# Mutating a minibinder against an archaeal ubiquitin-like domain-containing protein

The starting design is a helical minibinder of 70 residues, and its target is a ubiquitin-like domain-containing protein from Archaea, possibly a single domain of it. The binding effects described here may be plausible, but they and the structures are computed, not measured.

Target sequence: MVNYRFRLTGVPPEQAIKQIDIDPTQTIQVVKKNVQKEYKLNPILAIQFIFKGRVLPDTMAFSKAGIHPKKDVITVMATQAGGRKDTLFY

Starting design: PSRDERARALIRRIDEIIARHGKIPPVLRRALEDLKRELAAGGLSRETLRNIGYLISDIEEMIEEGAAAQ

The binder rests on the target through helices 2 and 3. On helix 2, V27 meets target I50 and V55, A31 meets target M77, and E38 reaches target G83 and R84. On helix 3, Y54, L55 and D58 line the target loop from T9 to P13. Further along, binder E61 forms a salt bridge with target R7, and M62 lies against target strand residues I50 and T75.

Design 1. D58E lengthens a helix 3 aspartate that touches target T9 and hydrogen bonds to the backbone of target G10. Predicted affinity is much lower, so the starting design stays. The glutamate keeps both contacts, but binder Y54 and L55 lose target G10, suggesting that the extra methylene displaces its neighbors from the loop in this sequence.

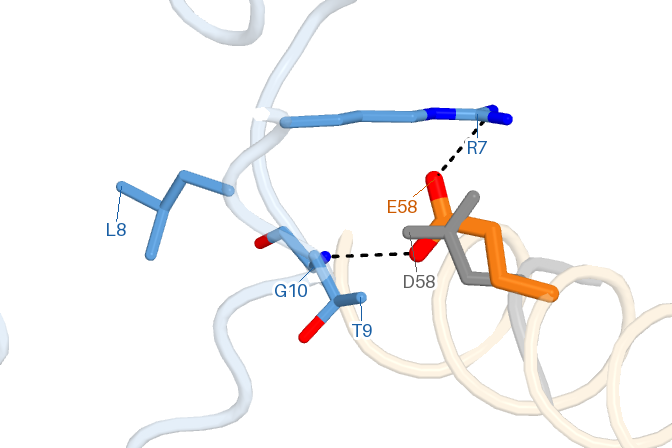
D58E, with the old side chain in gray, the new one in orange, and target R7, L8, T9 and G10 in blue. These views use one predicted model apiece and draw its polar contacts as dashes; the text goes by what most predictions agree on, which may be fewer bonds.

Design 2. E38V replaces the helix 2 glutamate that lies against target G83 and R84 and hydrogen bonds to the R84 backbone. The mutation is predicted to weaken binding greatly and is dropped. Valine touches only target K85. Its short, nonpolar side chain cannot make the hydrogen bond, which probably accounts for the loss.

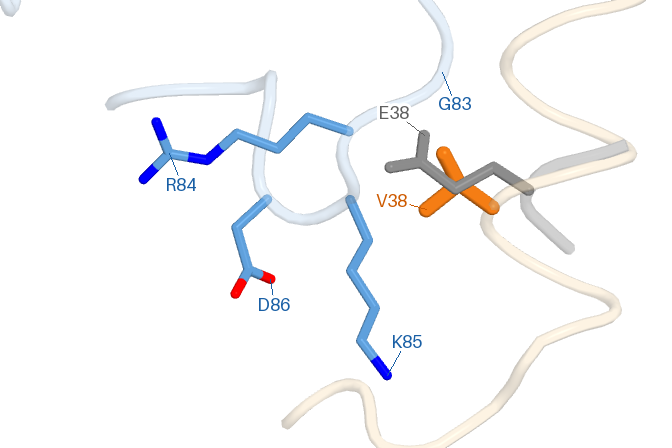
E38V beside target G83, R84, K85 and D86.

Design 3. L28F/L55M changes two leucines: L28 on helix 2 only grazes target I50 and M77, while L55 on helix 3 touches target G10. The pair is predicted to strengthen binding, and this becomes the best design so far. The binder shifts, with F28 settling on target I50, M55 spanning target T9, G10 and M77, and binder I59 also reaching M77. A broader ring and a flexible methionine may fill this surface better, though neither can be credited alone.

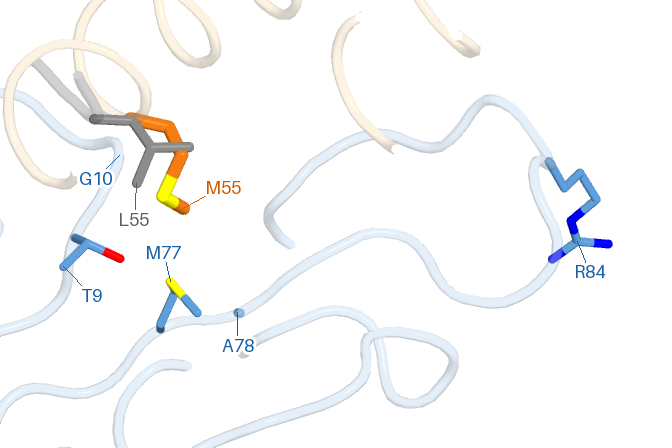
L55M among target T9, G10, M77, A78 and R84.

Design 4. D58F puts a ring in place of the aspartate, which now has a salt bridge to target R7 as well as its contacts with T9 and G10. Predicted affinity falls sharply, and D58 is retained. No reliable bound arrangement emerges, plausibly because phenylalanine adds bulk while supplying neither a charge nor a hydrogen bond acceptor.

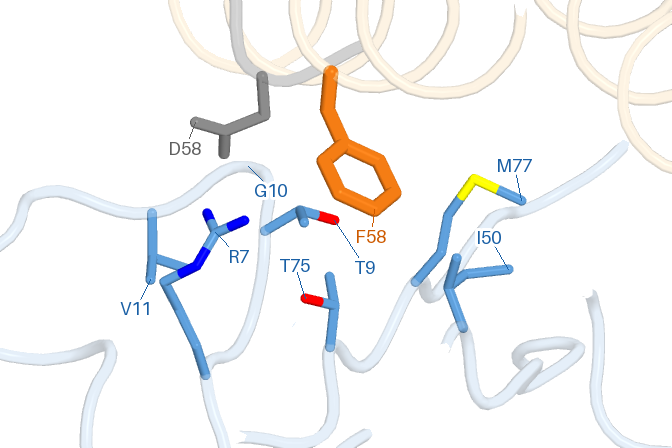
D58F with nearby target residues including R7, T9 and G10.

Design 5. E64R reverses the charge of a helix 3 residue that has no consistent contact with the target. Predicted affinity is higher, making L28F/L55M/E64R the best design so far. The arginine has no regular partner either. Elsewhere, binder F28 gains target G53 and binder I59 loses target M77, but these changes do not clearly explain the result.

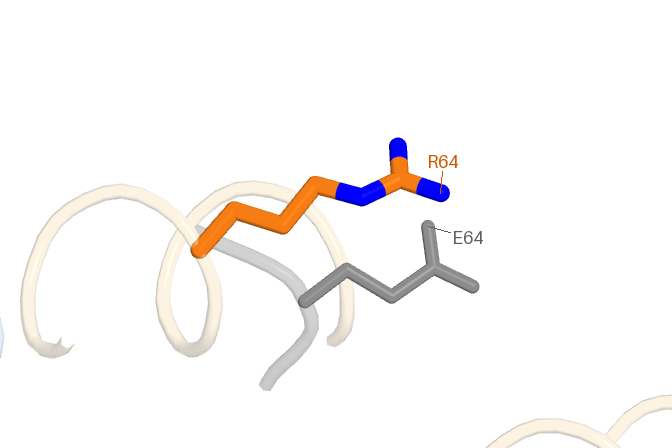
E64R, with no target residue near enough to be drawn.

Design 6. D58W substitutes tryptophan for the aspartate that engages target R7, T9 and the G10 backbone. Binding is predicted to be much weaker, and the mutation is set aside. The binder cannot be placed with confidence. As with phenylalanine, a large ring seems ill suited to a site where a carboxylate meets the loop backbone.

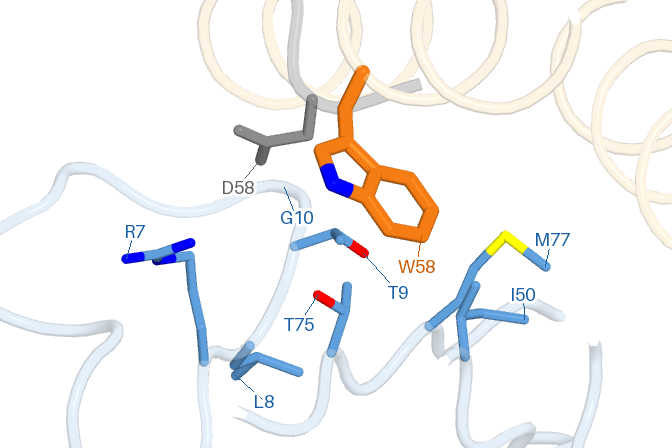
D58W amid target residues including R7, T9, G10 and M77.

Design 7. Y54L replaces the helix 3 tyrosine that lies along target G10, V11, P12 and P13. This is predicted to weaken binding, so tyrosine stays. Leucine covers the first three but misses P13, while binder F28 loses target G53 and I59 regains target M77. Aromatic rings often stack well on proline, and leucine probably replaces only part of that surface.

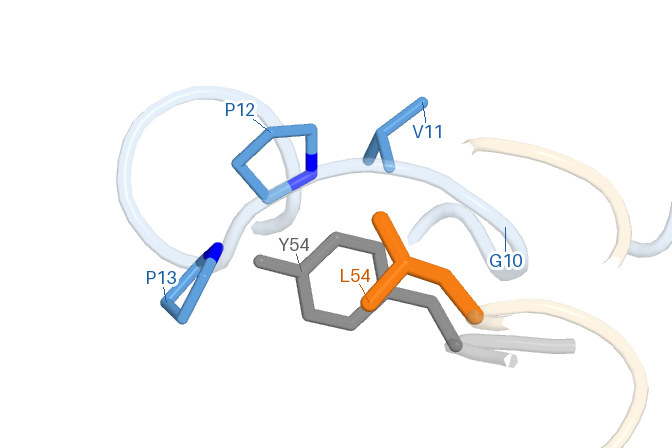
Y54L against target G10, V11, P12 and P13.

Design 8. F28Q exchanges the helix 2 ring resting on target I50 and G53 for an amide. Predicted affinity is lower, and F28 is kept. Glutamine only brushes those residues, and the salt bridge from binder D58 to target R7 gives way to one from binder E65. The likely cost is reduced hydrophobic cover over target I50.

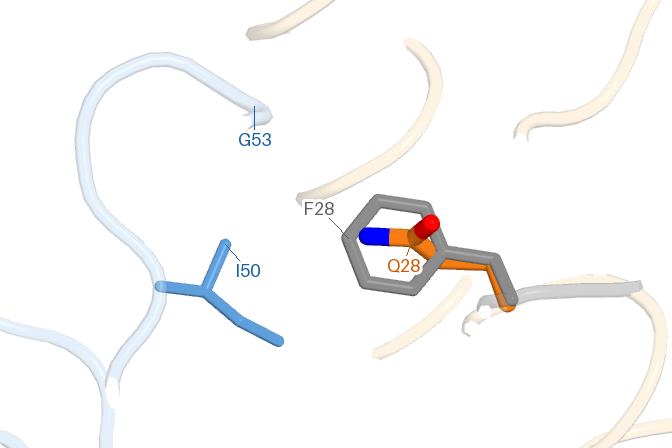
F28Q near target I50 and G53.

Design 9. P25L/M55T alters a binder loop proline that skims target G53, along with the methionine touching target T9, G10 and M77. Together they are predicted to weaken binding considerably, and neither is kept. L25 remains marginal, T55 retains just a faint contact with target G10, and F28 loses target G53. The shorter reach at position 55 is a plausible cause, but removing proline may also loosen the binder loop.

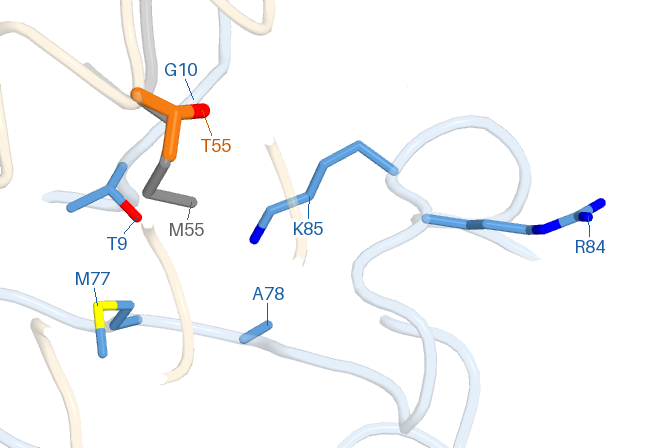
M55T with surrounding target residues including T9, G10 and M77.

Design 10. M62Y replaces the helix 3 methionine lying on target I50 and T75. Predicted affinity is essentially unchanged, and M62 stays. Tyrosine leaves I50, keeps T75, and adds contacts with target R7 and T9, including a hydrogen bond to T9. Binder V27, I59 and E65 each gain a contact, while Y54 loses target P13 and M55 loses target M77. The gains and losses may simply cancel.

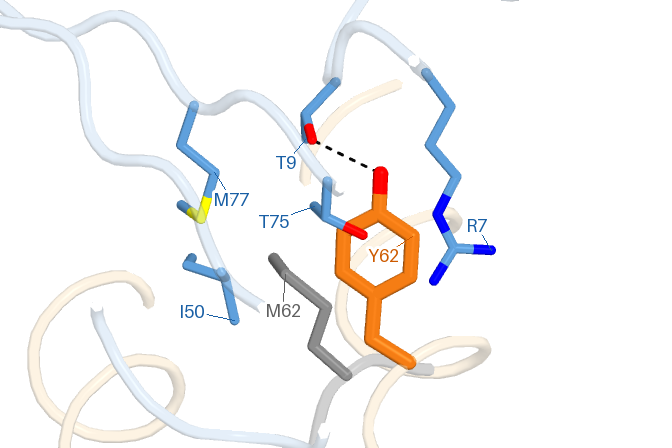
M62Y among target R7, T9, I50, T75 and M77.

Design 11. N51T changes a helix 3 asparagine at the fringe of target G10, V11 and P12. It makes little difference to predicted binding and is not carried forward. Threonine sits against G10, and binder V27, E47 and I59 pick up contacts. However, binder Y54, M55 and M62 lose target P13, T9 and I50 respectively, so the interface appears rearranged to no net benefit.

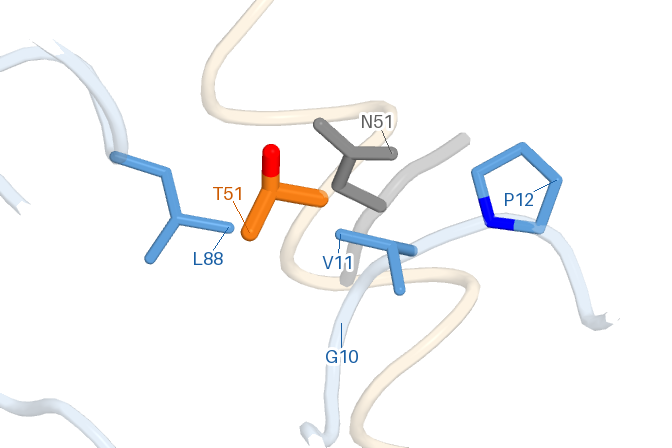
N51T beside target G10, V11, P12 and L88.

Design 12. Y54Q places glutamine where tyrosine covers the target loop from G10 to P13. Predicted affinity is far below that of the best design so far, which stands. Glutamine touches only G10, while binder F28 loses target G53 and D58 loses its salt bridge to target R7. A flexible polar chain is probably a poor partner for this nonpolar stretch.

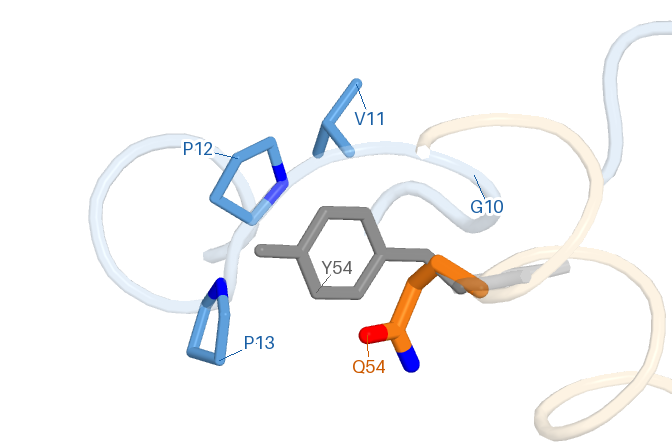
Y54Q alongside target G10, V11, P12 and P13.

Design 13. Y54V swaps the same tyrosine, spanning target G10 to P13, for valine. The mutation is predicted to weaken binding severely and is discarded. There is no dependable model of the complex to inspect. Being nonpolar seems insufficient here: valine has less reach than leucine, and its branching is less favorable in a helix.

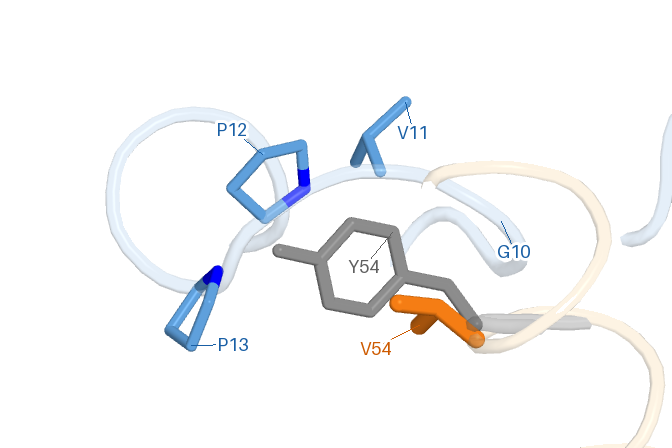
Y54V with target G10, V11, P12 and P13.

Design 14. Y54T/M62N replaces both the tyrosine on target G10 to P13 and the methionine on target I50 and T75. Predicted affinity drops steeply, and both original residues remain. The binder finds no well-defined position. Smaller polar side chains presumably give up packing at two sites on helix 3, although their shares of the loss cannot be separated.

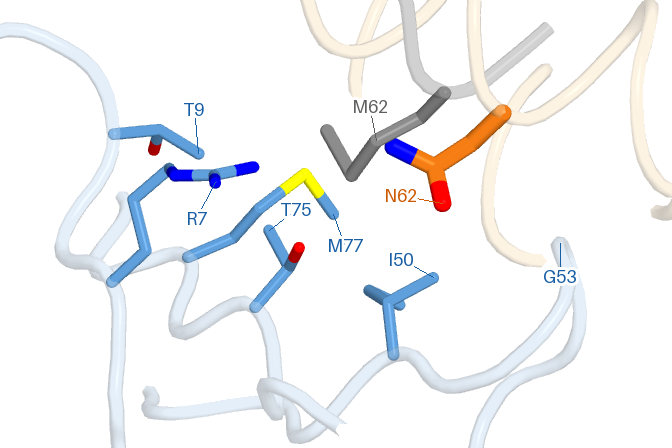
M62N near target residues including I50, T75 and M77.

Design 15. F28H puts histidine in place of the phenylalanine touching target I50 and G53. Much weaker binding is predicted, so F28 stays. Histidine keeps only I50, while binder Y54 loses target P13 and D58 loses its salt bridge to target R7. Together with F28Q, this suggests that the site prefers a nonpolar side chain. The contacts do not establish why histidine costs more than glutamine.

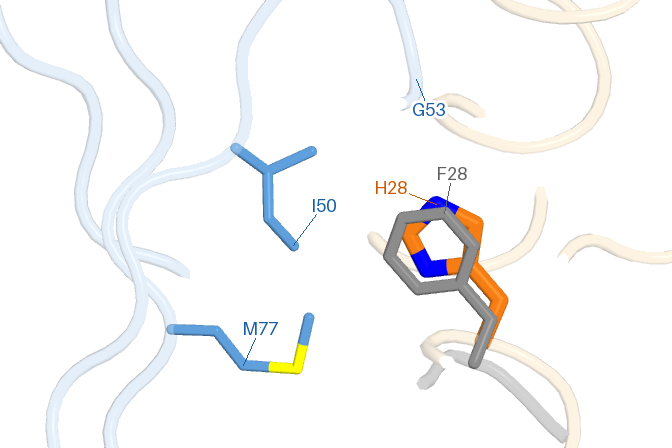
F28H next to target I50, G53 and M77.

Design 16. D58E, now added to L28F/L55M/E64R, extends the aspartate that pairs with target R7, touches T9 and hydrogen bonds to the G10 backbone. It is predicted to strengthen binding and is kept. Glutamate holds T9 and G10 without the salt bridge. Binder N51 gains target G10 as Y54 leaves it, and M55 loses target M77. Unlike L55 in design 1, M55 stays on G10. The shifted binder may accommodate the longer side chain, though no single earlier mutation can be shown to cause the reversal.

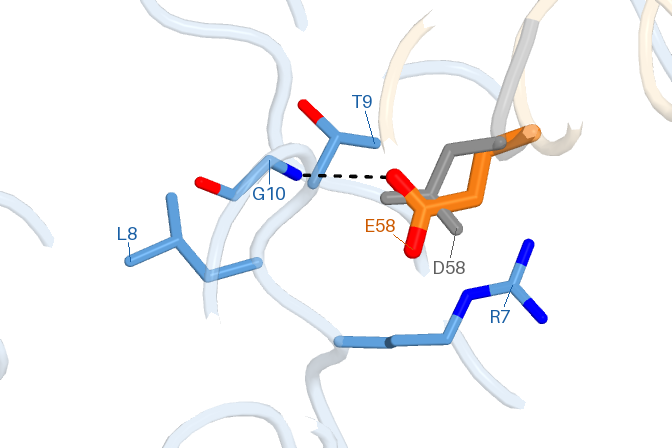
D58E beside target R7, L8, T9 and G10.

The best design overall is design 16, carrying L28F/L55M/D58E/E64R. Its predicted affinity is much higher than that of the starting design, and its interface is modelled with confidence.

Final sequence: PSRDERARALIRRIDEIIARHGKIPPVFRRALEDLKRELAAGGLSRETLRNIGYMISEIEEMIREGAAAQ

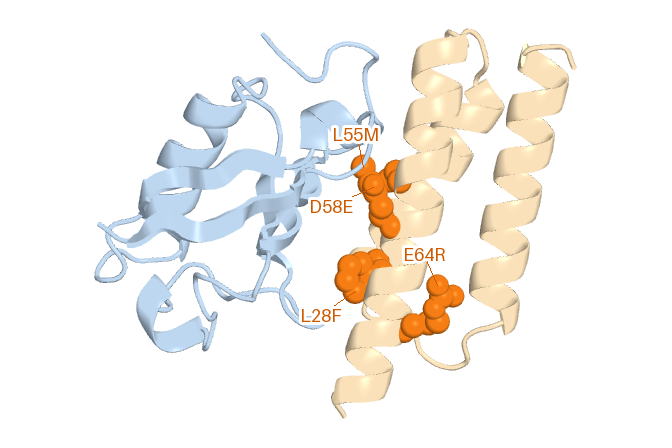
The whole final complex, with the target in pale blue, the binder in pale orange, and the side chains changed by L28F/L55M/D58E/E64R as orange spheres.

Against this target, the predictions favor two nonpolar patches supported by acidic side chains that hydrogen bond to the target backbone. On helix 2, they favor a hydrophobic ring at position 28, covering target I50, G53 and M77 with binder V27 and A31 alongside, and glutamate at 38 to meet the backbone of target R84 and K85. On helix 3, they favor tyrosine at 54 across target V11, P12 and P13, and a carboxylate at 58 for the target G10 backbone, with its preferred length depending on the surrounding sequence.

Methionine at binder position 55 appears suitable, although it is only changed in paired mutations, and position 62 accepts methionine or tyrosine. Arginine at 64 is favored without a steady contact. Binder E61 pairs with target R7 and binder T48 hydrogen bonds to target D86, but neither is tested by mutation. The predictions argue against polar residues at 28, valine at 38, smaller or polar replacements for Y54, and aromatic rings at 58.